A methionine sat in a loop of our target, an FHA domain-containing protein from Chloroflexota, with three residues of a nanobody gathered around it. Every structure and every effect on binding described here was computed, not measured.

The target had this sequence: MRQTISITYMSGPLDGRTLSWEVPSNSSSLTITIGRGSNVHVNIGHDQQVSRNHAHLIYEPHTDRFFLVDRKSRNYTFVGLHSERLIPEEPYPIAPNTLFRVGQTWLRLDDLSDGSSAQHASDDDD

The nanobody, our binder, began as: QVQLQESGGGLVQPGGSLRLSCAASGDISRINFVGWYRQAPGHQRELVAVKFKNGDPEYTESVKGRFTISRDNARKMVYLQMNSLKPEDTAVYYCNARSKKKPGNWYQKSGYWGQGTQVTVSS

The predicted pose of the binder on its target:
């Protein structure tokens, strides 16, 4: 079970910005909301092709699985550079290092396989 | 630290080919992502081709089958072979390399970038 989940912007004005969340110790699913709205976890307010409540990323700690769910967005959610379009409201399994797109904005589900929770001498890339 | 330098751009006729090169210097041991982006005038910079350390290359649909990303770790080179070029491929092309990000809700650089190389496809 992971302790931290992270998403990185891979394009646009926020490119390189990383957002992270702690996984609840009670093993509840973690839902990360994505959209242009003011109250989402991953805000893409600069991208007018993104719906206010565009997508959810869901982490299930018991199974260590991730799912991406398009929330009936106006312009859909796409996985991979080949841009596979998600079926609205249908959970789509993804893995760490998956690129996905909402509107014109590319995001990455980060691979934080333990190196990110230890001392991070390699984390000086700024 | 990693520094990147692109080369190989130029003017080419539609249907022609170019090979972009990206020379890396410095310690590439923590790089887990290499990619090519491009930026046409009036557009934001966009992903074109990517390669994660343990994954297959990926391409946008507009270039799939025409472009090939490859990496030569011994020479610290990343390449983009571009075939069957179209006017729509005209852009400045950027090589990008990224290491793992630490957790945090803060802005940081989006990895290492070269200065870009112009590709112009016109008759």
């Amino acid at each position: 079970m992971r302790q931290t989940i992270s998403i990185t912007y891979m394009s646009g004005p926020l490119d390189g910005r990383t957002l992270s969340w702690e996984v609840p110790s009670n093993s509840s699913s973690l839902t990360i909301t994505i959209g242009r709205g003011s109250n989402v976890h991953v805000n893409i307010g600069h991208d007018q092709q993104v719906s206010r409540n565009h997508a959810h990323l869901i982490y299930e700690p018991h199974t260590d699985r991730f799912f991406l769910v398009d929330r009936k967005s106006r312009n859909y959610t796409f996985v991979g550079l080949h841009s596979e379009r998600l079926i609205p409201e249908e959970p789509y399994p993804i893995a760490p290092n998956t690129l996905f797109r909402v509107g014109q904005t590319w995001l990455r589900l980060d691979d934080l396989s333990d190196g990110s929770s230890a001392q991070h001498a390699s984390d000086d890339d700024d | 630290q990693v520094q990147l330098q692109e080369s190989g751009g130029g003017l080419v006729q539609p249907g022609g080919s170019l090979r972009l090169s990206c020379a890396a210097s410095g310690d590439i041991s923590r790089i887990n992502f290499v990619g090519w982006y491009r930026q046409a005038p009036g557009h934001q910079r966009e992903l074109v081709a990517v390669k994660f350390k343990n994954g297959d290359p990926e391409y946008t649909e507009s270039v799939k089958g025409r472009f090939t990303i490859s990496r030569d770790n011994a020479r610290k080179m990343v390449y983009l072979q571009m075939n069957s070029l179209k006017p729509e491929d005209t852009a400045v092309y950027y090589c990008n390399a990224r290491s793992k990000k630490k957790p945090g809700n803060w802005y940081q650089k989006s990895g290492y970038w070269g200065q870009g190389t112009q590709v112009t496809v016109s008759s």

With each chain numbered sequentially, not by an antibody scheme, that methionine was M10. Binder F33 and R98 rested against it, Y37 hydrogen-bonded to its backbone, and R98 also formed a salt bridge with target D15. Binder L47, V50, E58 and T60 surrounded target L81. Each new design carried one mutation to the best design so far, which I'll call the parent.

We began with Y to T at position 107, in CDR3, which on this prediction made binding stronger. The tyrosine had leaned on target R17, whereas threonine only grazed target D125. The binder shifted, its K100 gaining a salt bridge to target D111 and its W106 settling against target T18. Perhaps losing the bulky ring allowed a better overall fit. This design became the parent.

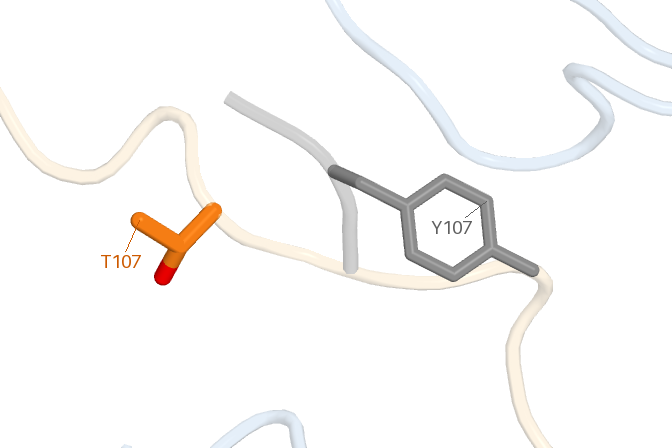
Y to T at position 107, old binder overlaid on the new pose, with the old side chain gray and the new orange; target residues, blue elsewhere, are too distant to appear. Throughout, dashed lines are the polar contacts of just the one model drawn; only those that persist from model to model count as bonds in the text.

The design with K to P at position 102, in CDR3, seemed in the model to bind less strongly than the parent. Lysine had brushed target S113, Q119 and D123, and proline merely brushed L112. The pose moved, and binder S110 came away from target D15. Proline restricts the backbone, so the cost may have lain in loop shape.

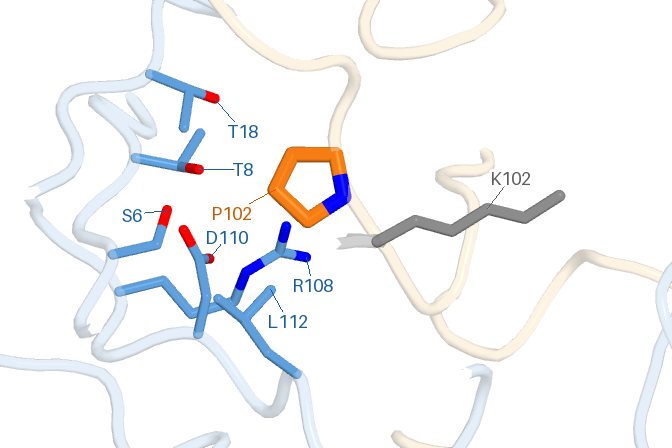
K to P at position 102, old binder overlaid on the new pose, with target residues including T18, D110 and L112.

Set against the parent, F to Q at position 52, in CDR2, ranked higher for predicted binding. Phenylalanine had lain against target N97, L99 and R108. Glutamine kept only N97, but added a hydrogen bond to its backbone. That bond plausibly outweighed losing both the ring's broader contact and binder K100's salt bridge to target D111. The mutation was carried forward alongside T107.

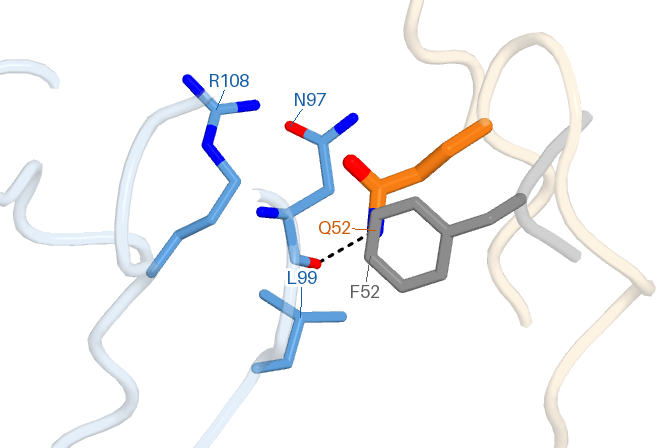
F to Q at position 52, with target N97, L99 and R108.

With K to R at position 100, in CDR3, the modelled binder appeared to hold about as tightly as this new parent. Lysine, by now, had formed a salt bridge with target D114, while arginine lay against D123 instead. Binder E58 also lost its hydrogen bond to the backbone of target L81. Apparently that particular salt bridge was dispensable. The parent stayed.

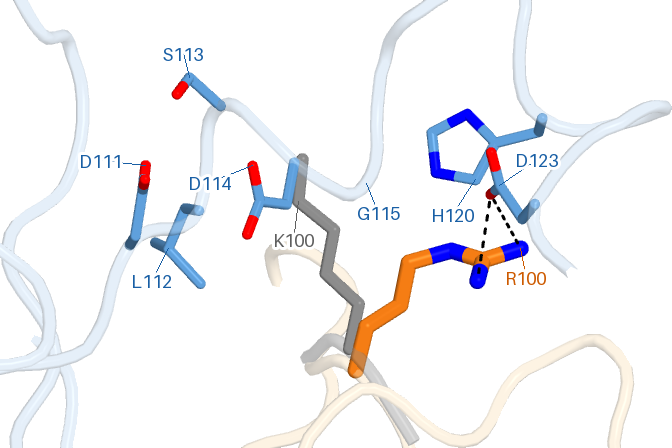
K to R at position 100, with target residues including D111, D114 and D123.

As for S to A at position 110, in CDR3, predicted binding was essentially unaffected. Serine had scarcely reached target G16, and alanine found no lasting partner. The hydroxyl probably contributed little, and the mutation was not kept.

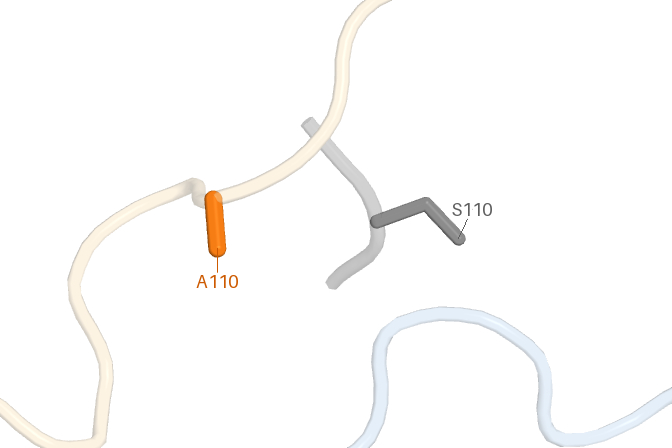
S to A at position 110, old binder overlaid on the new pose, with no target residue near enough to draw.

The design with R to H at position 98, in CDR3, was expected to bind far less tightly than the parent. Histidine still touched target M10, but the salt bridge to D15 was gone. Being shorter and mostly neutral, histidine is a poor substitute for arginine opposite a carboxylate. Binder Q52 and E58 lost contacts too, and gains elsewhere, including a backbone hydrogen bond between binder S110 and target G16, did not compensate.

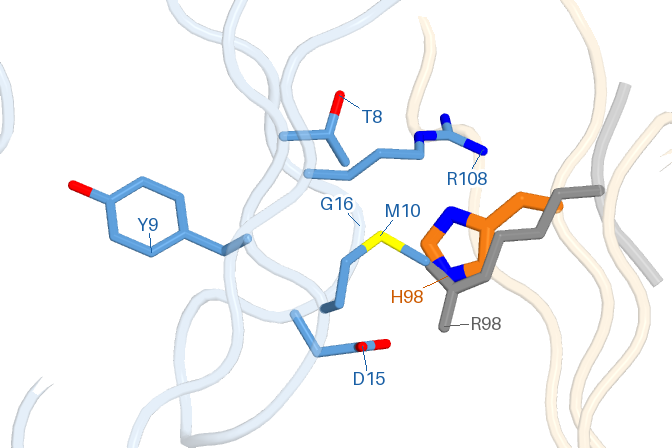
R to H at position 98, with target residues including M10, D15 and G16.

According to the calculation, F to N at position 33, in CDR1, made binding far weaker. Phenylalanine had pressed on target M10, a favorable pairing of aromatic ring and methionine. With asparagine, the binder could not be placed reliably, so I had no new contacts to interpret. My inference was that a small polar group could not replace that hydrophobic cover.

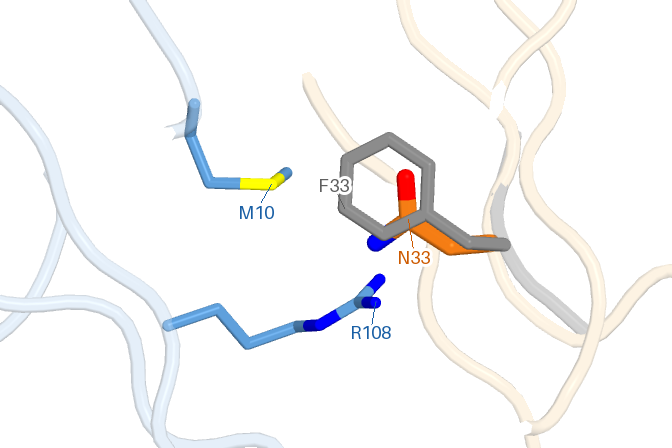
F to N at position 33, with target M10 and R108.

It seemed from the prediction that R to Y at position 98 left the design binding far less strongly than the parent. Tyrosine met target M10 and G16, and even hydrogen-bonded to the M10 backbone. Like histidine, though, it offered D15 no salt bridge, which suggested that added contact could not stand in for charge.

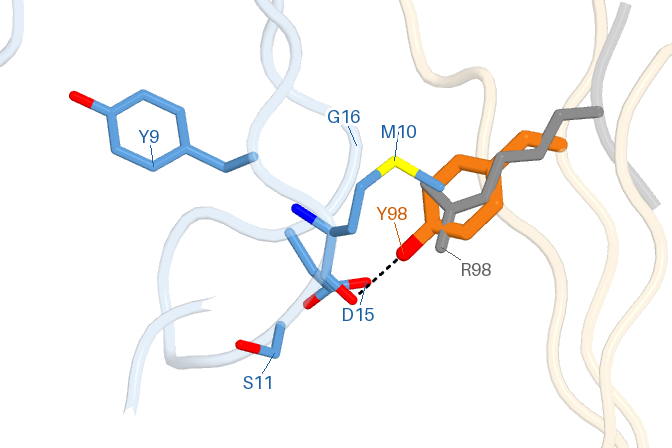
R to Y at position 98, with target Y9, M10, S11, D15 and G16.

Compared with the parent, K to Q at position 101, in CDR3, ranked about equally for computed binding. Lysine had stretched across target T8, T18 and D110, hydrogen-bonding to T18. Glutamine kept just the contact and hydrogen bond with T18, so a neutral polar side chain seemed sufficient here. The parent retained its lysine.

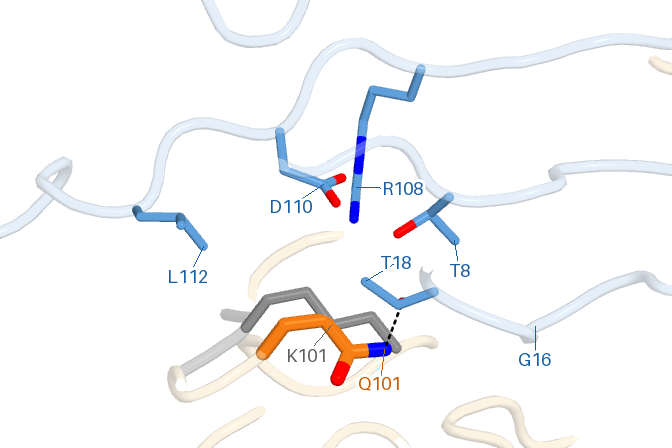
K to Q at position 101, with target residues including T8, T18 and D110.

With Q to G at position 52, the binder appeared in the model to hold far less tightly. Glycine, having no side chain, gave up both the packing and the hydrogen bond with target N97. The pose shifted, separating binder K101 from target T18 and binder W106 from target T4 and S6. Glutamine may therefore have helped to position the whole binder, although glycine's flexibility could also have mattered.

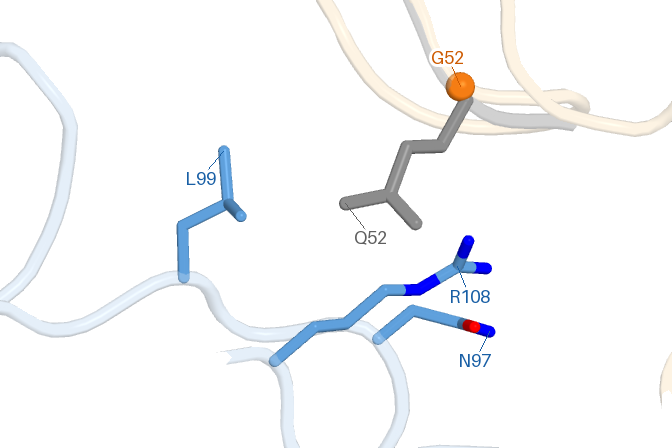
Q to G at position 52, with target N97, L99 and R108.

When it came to K to L at position 109, in CDR3, predicted binding suffered. Lysine had only skimmed target G16, and leucine skimmed G16 and R17, which explained little. Binder W106 did lose contact with target T4 and S20, so the effect may have travelled through the loop.

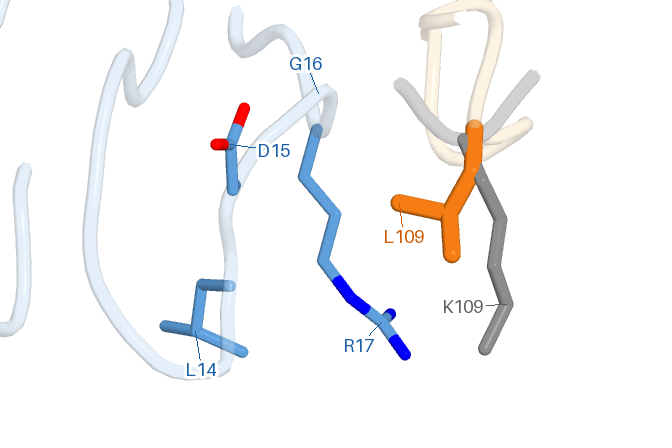
K to L at position 109, with target L14, D15, G16 and R17.

The design with D to R at position 27, in CDR1, was expected to bind about as well as the parent. Aspartate had sat near target D126, negative beside negative. Arginine hardly reached that residue, though binder R30 gained a salt bridge to it. Better charge matching may have counted for little because the target's acidic tail could be mobile. The mutation was set aside.

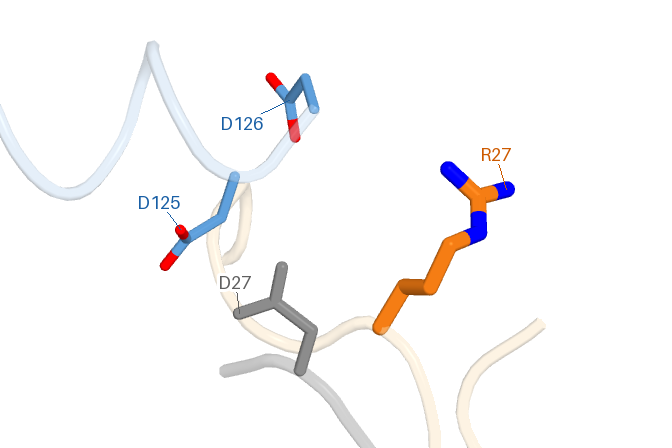
D to R at position 27, with target D125 and D126.

On this prediction, R to N at position 30, also in CDR1, made binding no different to speak of. Arginine had lain against target D125 in a salt bridge, and asparagine made no persistent contact. Again, pairing with the tail seemed to be worth little, and the parent was unchanged.

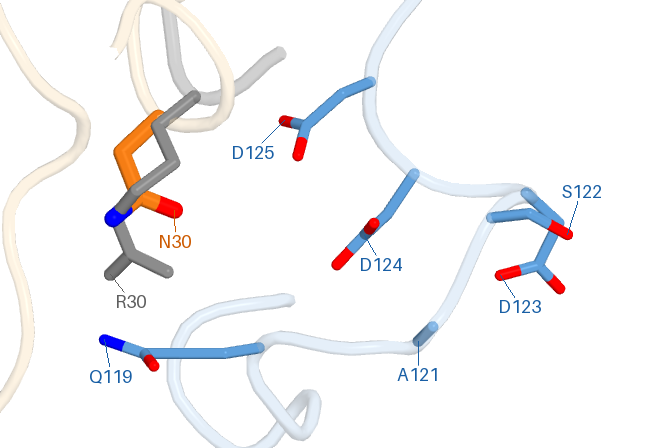
R to N at position 30, with target residues including D123, D124 and D125.

The design with R to M at position 98 seemed, as modelled, to bind far less strongly than the parent. Methionine, long and flexible but uncharged, preserved the contact with target M10 and lost the salt bridge to D15. A new bridge from binder K102 to target D126 did not rescue it. Other contacts changed too, but histidine, tyrosine and methionine all pointed to the missing D15 pairing as the likely cause.

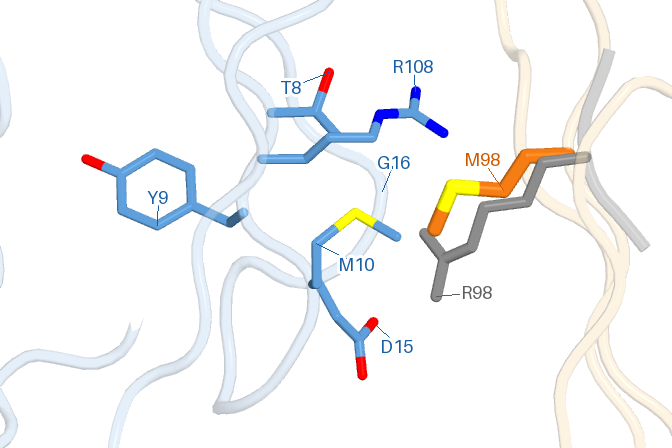
R to M at position 98, with target residues including M10, D15 and G16.

Benchmarked against the parent, Q to Y at position 52 ranked far lower for predicted binding. Tyrosine rested on target N97 and R108, much as phenylalanine had, and its hydroxyl did not reproduce glutamine's hydrogen bond to the N97 backbone. Of the four residues seen here, only glutamine made that bond, which probably explained its advantage.

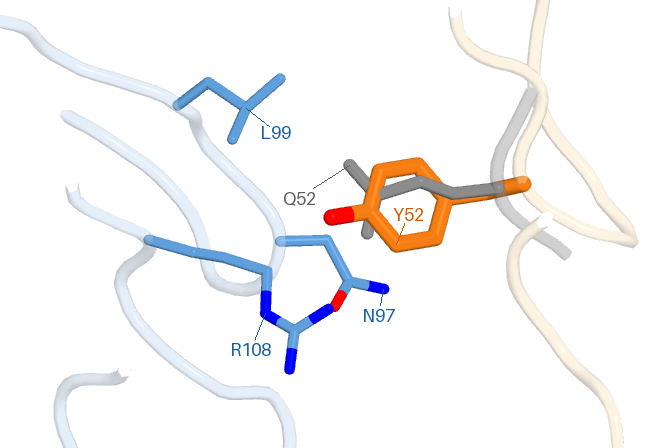
Q to Y at position 52, with target N97, L99 and R108.

With Q to D at position 108, in CDR3, the binder appeared by computation to hold about as tightly as the parent. Glutamine had made glancing contact with target G16, and aspartate had no stable partner, as one might expect of a tolerant position at the rim. The mutation was not adopted.

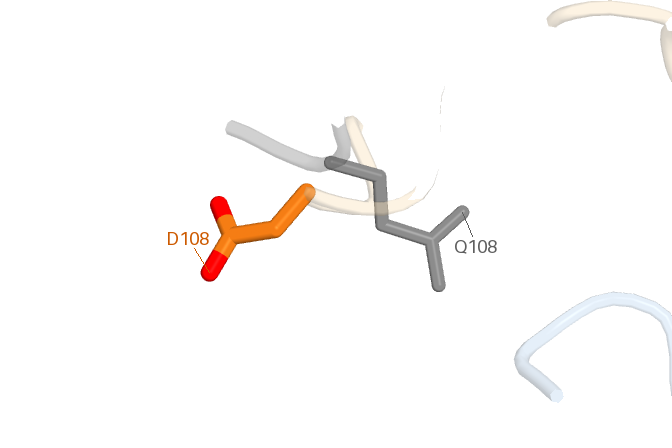
Q to D at position 108, with no target residue near enough to draw.

The best design overall thus carried two mutations, Y to T at position 107 and F to Q at position 52. It was predicted to bind far better than the starting nanobody, and its interface was modelled with confidence.

Its sequence was: QVQLQESGGGLVQPGGSLRLSCAASGDISRINFVGWYRQAPGHQRELVAVKQKNGDPEYTESVKGRFTISRDNARKMVYLQMNSLKPEDTAVYYCNARSKKKPGNWTQKSGYWGQGTQVTVSS

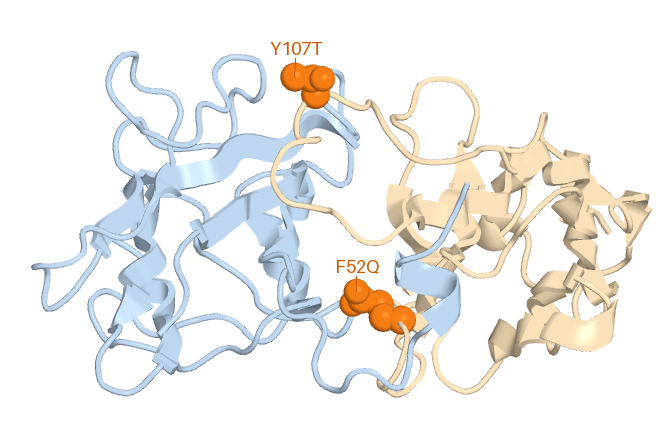
The whole final complex, target pale blue and binder pale orange, with the side chains that differ from the start as orange spheres.

So what did this target want from a binder? The predictions favored an aromatic ring at binder position 33 against target M10, arginine at 98 to touch M10 while pairing with D15, and glutamine at 52 to hydrogen-bond to the target's N97 backbone. At 107, they preferred the smaller threonine to tyrosine. The binder's cluster around target L81, and its W106 lying across the target's strands, completed the modelled interface, though neither was tested by mutation.

Binder positions 27, 30, 100, 101, 108 and 110 each tolerated the one substitution tried, and adjusting charges opposite the acidic tail brought no clear gain. What the predictions argued against was removing the positive charge at 98, putting a small polar residue at 33, placing glycine or an aromatic ring at 52, and disturbing CDR3 with proline at 102 or leucine at 109.